Substitutions in an antibody Fv designed against ribosomal protein uS17

The target was small ribosomal subunit protein uS17 from Pelobacter propionicus: MSERGHRRTQNGVVVSDKMDKTVVVKVDRLIKHPVYNKYIKRSAKYKVHDENNVCKIGDRVQIIECRPLSKDKRWNLKQISN

The starting binder was this antibody Fv: VH: QVQLQESGPGLVKPSETLSLTCTVSGGSITNRDFGWGWIRQPPGKGLEWIGSIFYTGRTYYNPSLKSRVTISVDTSKNQFSLKMNSMTAADTAVYYCARTTVYGFEDDPEPQGDGFDYWGQGTLVTVSS VL: QSALTQPPSVSGAPGQRVAISCTGSSANIDDGNPVHWYQQLPRTAPKLLIYGENIRPSGVPDRFSGSQSGTSASLVITGLQPEDEADYFCQSTDFFSYASVFGTGTKVTVL

Here is the predicted structure of the unmutated complex.
Amino acid sequence: MSERGHRRTQNGVVVSDKMDKTVVVKVDRLIKHPVYNKYIKRSAKYKVHDENNVCKIGDRVQIIECRPLSKDKRWNLKQISN
Amino acid sequence: QVQLQESGPGLVKPSETLSLTCTVSGGSITNRDFGWGWIRQPPGKGLEWIGSIFYTGRTYYNPSLKSRVTISVDTSKNQFSLKMNSMTAADTAVYYCARTTVYGFEDDPEPQGDGFDYWGQGTLVTVSS
Amino acid sequence: QSALTQPPSVSGAPGQRVAISCTGSSANIDDGNPVHWYQQLPRTAPKLLIYGENIRPSGVPDRFSGSQSGTSASLVITGLQPEDEADYFCQSTDFFSYASVFGTGTKVTVL
């Protein structure tokens, strides 16, 4: 019997792999600006745990929300989706 | 209409700590749509971002200043503040506070800022013995 | 420390078109990480002039326009007027550090 969580997942592209067990993933979103009320494209960047250092810059990845692994890191690598 | 006003000493001795406060009126500092930043400008030079604080308490600092900067919020007074340790003559500048817009997930612990749409008038801080 | 690069100055006669470039890197300017522009009149605070590549806040004349391609952005002033004489700064966000990064600044002189 699997344990079910309500963790968010996101898809993005790896833009940095310079850190040990950590990559930076860029996630594009369409958001509504709170003042100008227009939909605009913005990119959020996340530090993502990559336990085995398998990600390379340019990889398309799915990331999953987790308990904080460090001050800035609360996402795990779920899969590489290239 | 949101207005921002810097206050604090105009003269600081070398090695001492600068303490500035920005008072926000016409809007709430706890509004999740906005973040709050400090930017400085040495006389005759360009703009340098010092740091920003967001509704979650998350702070970001200019990497070159991070070791000596602290930004904090006093929600009861609708104010945010800058402390900068170990001031030198190179820190002489006009200091501005400003509002930025925020985007990201609702309740995102890593809110991200954008452009600065409202600025204070600025306060000159001179570092001199 | 890293600043976006702008020309130190540009000039034009009244009515002319001037353009100000802003050059960054893939870490701070791309298609989801837009450039904002500020006008700073002498002895005043900067004022947001262009938001999010090409949006004009209320009260900004339509002779000001912005555009962005690759890791560069441009502010264009058409129909240059004497009151446009000011310093202009671009700004974006570095997506590794989340730091706000300002350009080096451009002085526009109206001849």

The site ran mainly along the target's strands from Val24 to Lys47, including the loop bearing Pro34, Val35 and Tyr36. It mixed nonpolar side chains such as Ile31 with many basic ones, including Lys26, Arg29, Lys41, Arg42 and Lys45. Binder residues are marked HC (heavy chain) or LC (light chain), unmarked residues belong to the target, and numbering is sequential along each chain. All structures and binding effects were computed, not measured.

The first variant combined HC Tyr103 to Phe, in CDR-H3, with LC Ile55 to Val, in CDR-L2, and was predicted to be beneficial. HC Phe103 gave up the tyrosine's hydrogen bond to the Ser43 backbone but still lay against Ile31 and Arg42. LC Val55 left Tyr36 and only grazed Lys38. The pose shifted, and although HC Arg58 lost its salt bridge to Asp72, CDR-L1 gained backbone hydrogen bonds to Lys26, Ser43 and Lys45. The new seating may explain the gain, which could not be assigned to either substitution alone. This became the running best.

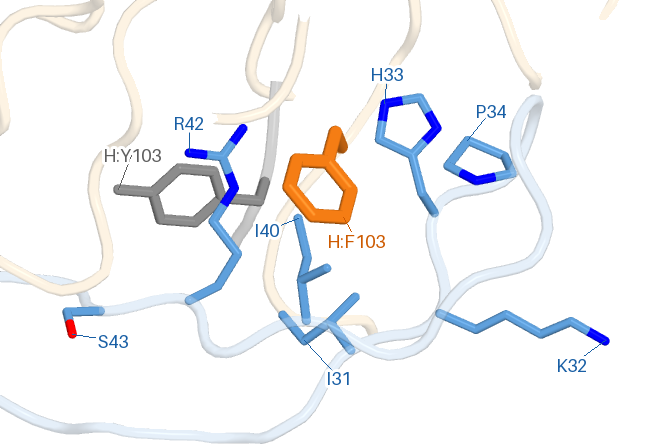
HC Tyr103 to Phe near Ile31, Arg42 and Ser43, with the old side chain gray, the new one orange and target residues blue. Throughout, dashed lines are the polar contacts of just the one model drawn; the text goes by what most predictions agree on, which may be fewer bonds.

HC Asp107 to Leu, together with LC Phe96 to His, weakened the modelled interaction. In CDR-H3, the aspartate had formed a salt bridge with Arg29 and a backbone hydrogen bond to Arg8, whereas leucine merely brushed Arg8. In CDR-L3, the phenylalanine had covered Val24, Lys45 and Lys47, and the more polar histidine kept only a marginal contact with Lys47. Either the lost charge pair or the lost packing could have been responsible.

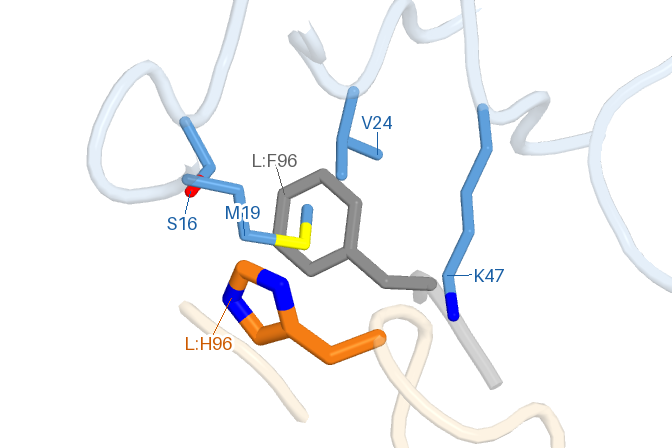
LC Phe96 to His near Val24 and Lys47, with the old binder superposed on the new pose.

HC Phe105 to Tyr, in CDR-H3, was predicted to be deleterious. The phenylalanine had nestled among Val27, Arg29, Arg42, Ser43 and Ala44. Tyrosine stayed with Arg29 but otherwise moved to Arg8, Tyr46 and Trp75, and CDR-L1 lost hydrogen bonds to Ser43 and Lys45. The original niche probably had no comfortable place for a hydroxyl.

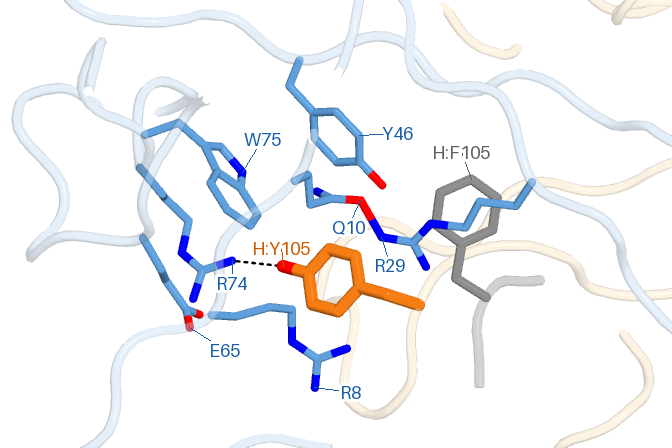
HC Phe105 to Tyr among Arg8, Arg29, Tyr46 and Trp75.

Pairing HC Phe105 to Val with LC Asp31 to Val gave a large predicted loss. The complex could no longer be placed reliably, so no new contacts could be read. Valine was presumably too short to replace the HC ring, and in CDR-L1 it could not reproduce the aspartate's salt bridge to Lys41. Their separate costs were unresolved.

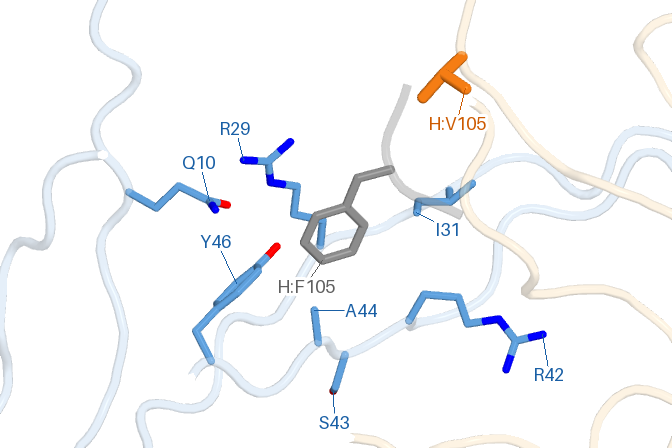
HC Phe105 to Val near Arg29, Ile31, Arg42 and Ala44, with the variant superposed on the earlier pose.

With HC Phe34 to Asn and LC Asp30 to Ser, the modelled interaction got weaker. The CDR-H1 phenylalanine had rested on Val35, while asparagine found no lasting partner. The CDR-L1 aspartate had paired with both Lys26 and Lys45, and neutral serine scarcely reached Lys26. A new salt bridge from HC Asp107 to Arg8 apparently did not compensate.

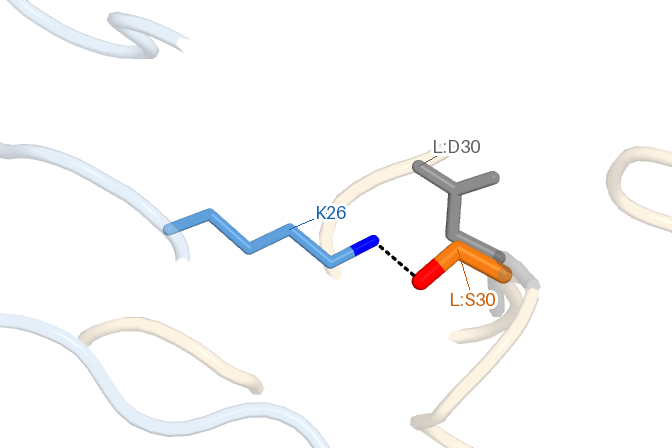
LC Asp30 to Ser beside Lys26, with the old binder superposed on the new pose.

LC Phe96 to Ala, on its own, was predicted to be damaging. A methyl group could not span Val24, Lys45 and Lys47, and it only skimmed the last of these. Neighbouring LC contacts with Ser43 and Lys45 also went. Lysine has a long aliphatic stem that can pack against a ring, which may be why a large hydrophobe suited this basic patch.

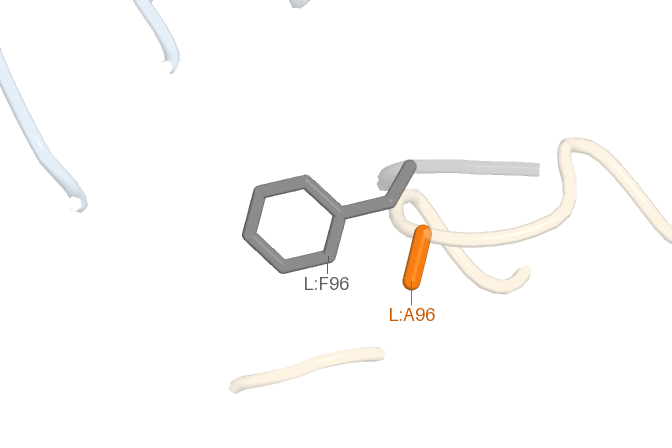
LC Phe96 to Ala, with the old binder superposed on the new pose and no target residue near enough to draw.

The next variant carried HC Asp33 to Ile and HC Phe103 to Asp, and was predicted to be strongly deleterious. In CDR-H1, isoleucine sat on Pro34 just as aspartate had. HC Asp103 made a salt bridge with Arg42 but no longer covered Ile31, and CDR-L1 lost several backbone hydrogen bonds. The lost nonpolar packing seemed the likelier cause, though the pair did not prove it.

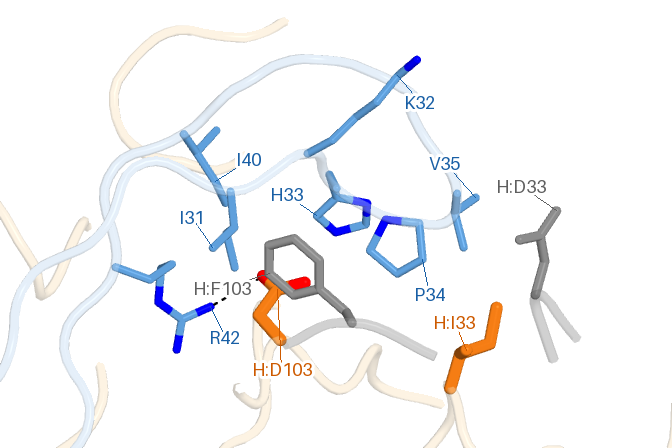
HC Phe103 to Asp and HC Asp33 to Ile near Ile31, Pro34 and Arg42.

LC Asp31 to Gly with LC Gly32 to Phe made the modelled interaction much weaker. No dependable pose emerged. In the running best, the aspartate had paired with Lys41 and the glycine had made a main-chain to main-chain hydrogen bond with Ser43. The variant removed a complementary charge and put a bulky ring where the backbones met, and either might have unseated the loop.

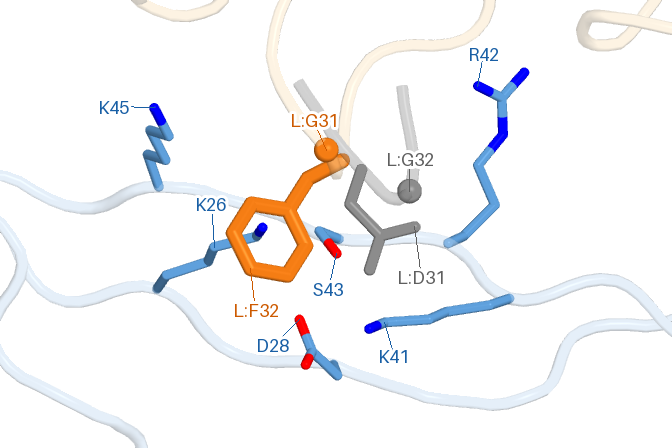
LC Gly32 to Phe and LC Asp31 to Gly near Lys41, Arg42 and Ser43, with the variant superposed on the earlier pose.

HC Thr100 to Ile, at the base of CDR-H3, produced a large predicted gain. Neither residue made a persistent contact with the target, so direct contacts did not explain it. Elsewhere, HC Phe103 gained a backbone hydrogen bond to Arg42 and HC Asp107 a salt bridge to Arg8, while HC Asp114 lost its salt bridge to Arg42. Isoleucine keeps threonine's branched shape but is wholly nonpolar, and it may have supported the loop in a better-fitting conformation. The substitution was carried forward in the new running best.

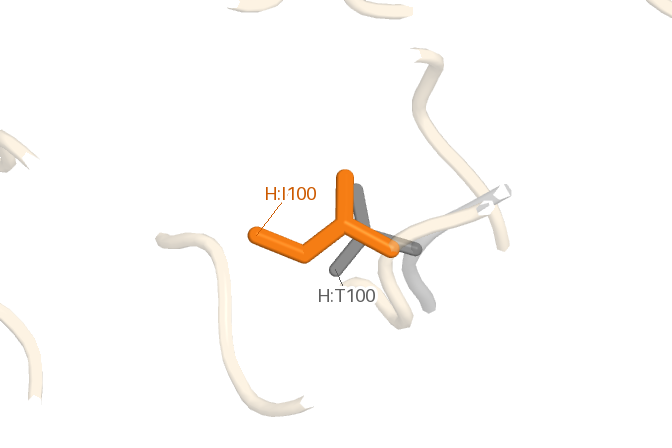
HC Thr100 to Ile, with no target residue near enough to draw.

HC Phe34 to Leu led to a predicted loss. Leucine failed to hold the ring's contact with Val35, as asparagine had before. Being nonpolar was apparently not enough here, and the ring's reach or flat face probably mattered.

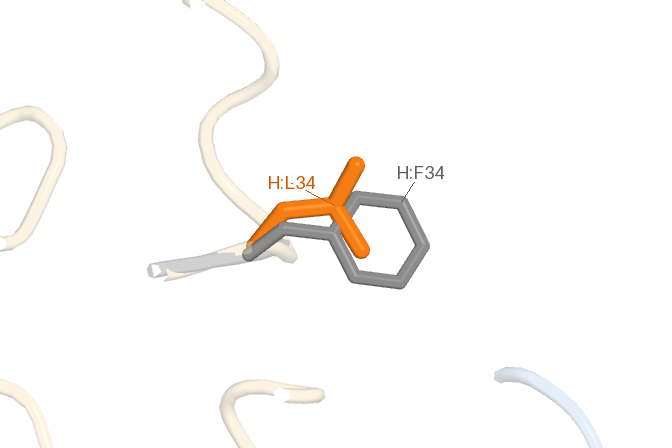
HC Phe34 to Leu, with the old binder superposed on the new pose and no target residue near enough to draw.

HC Phe103 to Leu was predicted to be neutral. Leucine reproduced the packing on Ile31, His33, Ile40 and Arg42 and kept the backbone hydrogen bond to Arg42, although HC Asp114 lost a hydrogen bond to His33. This position seemed to need nonpolar bulk more than aromaticity. The running best kept its phenylalanine.

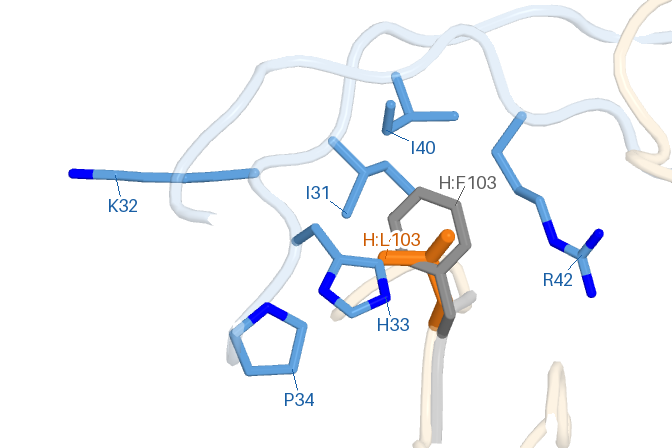
HC Phe103 to Leu among Ile31, His33, Ile40 and Arg42.

HC Phe103 to Asp, now tested alone, was predicted to be severely damaging. The model found no convincing placement for the binder. Since leucine had been tolerated, the likely fault was a short, charged group in a patch lined by Ile31 and Ile40, a cost that nearby Arg42 could not offset.

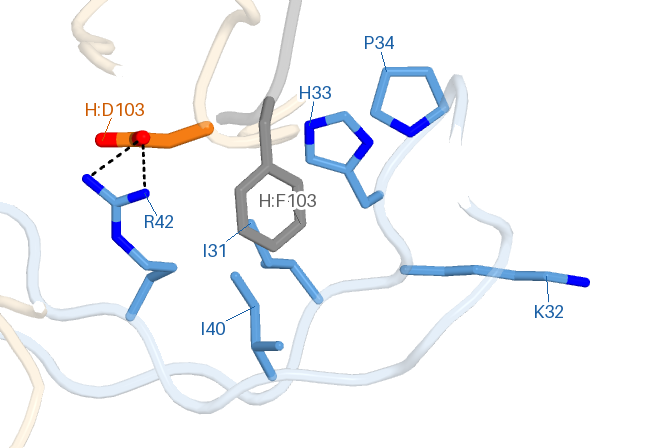
HC Phe103 to Asp with Ile31, His33, Ile40 and Arg42.

After HC Phe105 to Glu, the modelled interaction became far weaker. Glutamate formed salt bridges with Arg8 and Arg29 but abandoned the ring's packing across Val27, Ile31 and the stretch from Arg42 to Ala44. HC Asp107 lost its own bridge to Arg29, and HC Phe103 its hydrogen bond to Arg42. The new charge pairs appeared a poor exchange for a well-seated ring.

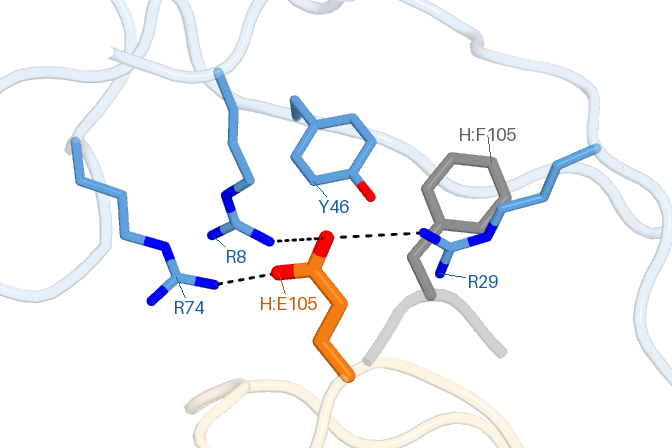
HC Phe105 to Glu near Arg8 and Arg29, with the old binder superposed on the new pose.

Combining HC Phe105 to Tyr with LC Gly32 to Phe brought a large predicted loss. The pose was too uncertain to interpret. Tyrosine alone had been a more moderate setback on an earlier background, so the LC substitution probably added to the harm. The glycine's backbone had been hydrogen bonded to both Arg42 and Ser43, an approach that likely left little room for a ring.

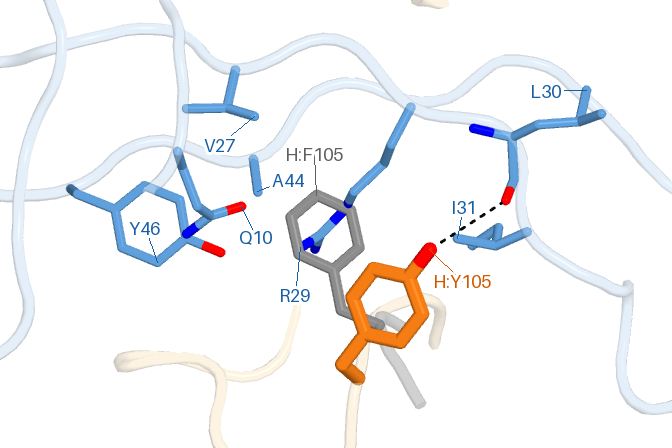
HC Phe105 to Tyr near Val27, Arg29, Ile31 and Ala44.

HC Gln112 to Arg, in CDR-H3, was predicted to be advantageous. Glutamine had made only glancing contact with Arg42 and Ala44. The longer arginine lay against Arg42 and hydrogen bonded to the Ser43 backbone, while LC Phe96 gained contact with Tyr46. Arginines can stack despite their like charges, and here the packing and hydrogen bond seem to have outweighed the repulsion. This variant became the running best.

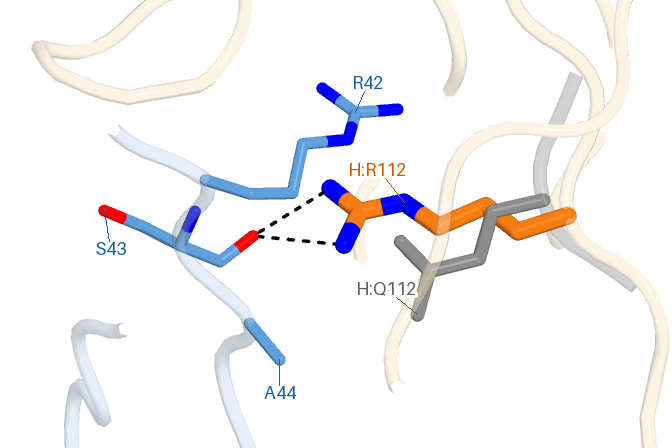
HC Gln112 to Arg beside Arg42, Ser43 and Ala44.

HC Phe34 to Leu with LC Phe95 to Pro was predicted to be highly deleterious. Leucine again lost Val35. In CDR-L3, the phenylalanine had stretched along Ser43, Ala44 and Lys45, whereas proline met only Lys45, and LC Asn33 lost its hydrogen bond to Arg42. The leucine alone had cost less on the previous running best, suggesting that the smaller, more rigid proline contributed.

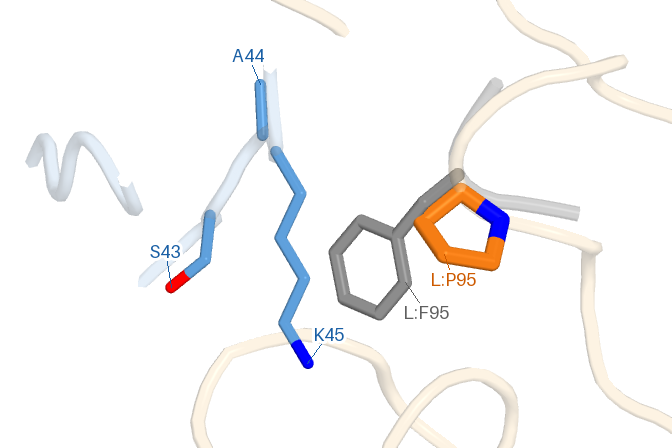
LC Phe95 to Pro alongside Ser43, Ala44 and Lys45.

The best design overall carried HC Thr100 to Ile, HC Tyr103 to Phe, HC Gln112 to Arg and LC Ile55 to Val. It had a confidently modelled interface and was predicted to bind far better than the start: VH: QVQLQESGPGLVKPSETLSLTCTVSGGSITNRDFGWGWIRQPPGKGLEWIGSIFYTGRTYYNPSLKSRVTISVDTSKNQFSLKMNSMTAADTAVYYCARITVFGFEDDPEPRGDGFDYWGQGTLVTVSS VL: QSALTQPPSVSGAPGQRVAISCTGSSANIDDGNPVHWYQQLPRTAPKLLIYGENVRPSGVPDRFSGSQSGTSASLVITGLQPEDEADYFCQSTDFFSYASVFGTGTKVTVL

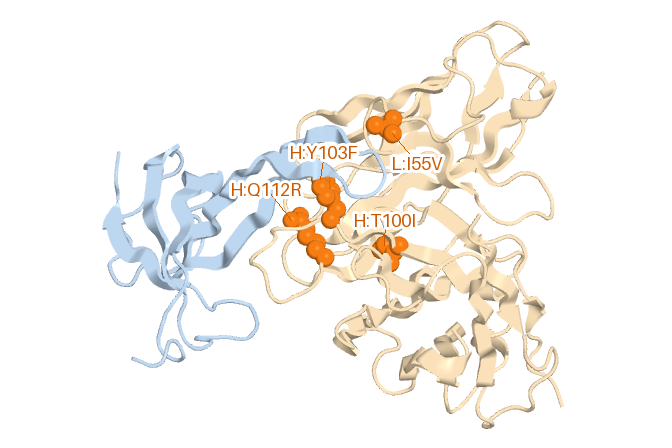
The final complex, with the target pale blue, the binder pale orange and side chains that differ from the start as orange spheres.

Against this target, the predictions favored nonpolar anchors with acidic residues around them. HC 103 was best served by Phe or Leu against Ile31, Ile40 and Arg42, and HC 105 by Phe between Val27 and Ala44. Phe was also preferred at HC 34 over Val35, at LC 96 over Val24 and Lys47, and probably at LC 95. Behind the interface, the models favored Ile at HC 100, and at HC 112 an Arg able to reach the Ser43 backbone.

The predictions also supported keeping HC Asp107 facing Arg8 and Arg29, LC Asp30 and LC Asp31 facing Lys26, Lys41 and Lys45, and LC Gly32 against the Ser43 strand, although these were changed only alongside other substitutions. They argued against shrinking the rings at HC 34 and LC 96, adding a hydroxyl at HC 105, or crowding LC 32. Above all, basic as the site was, replacing a nonpolar anchor with an acid was predicted to weaken binding even when it created salt bridges.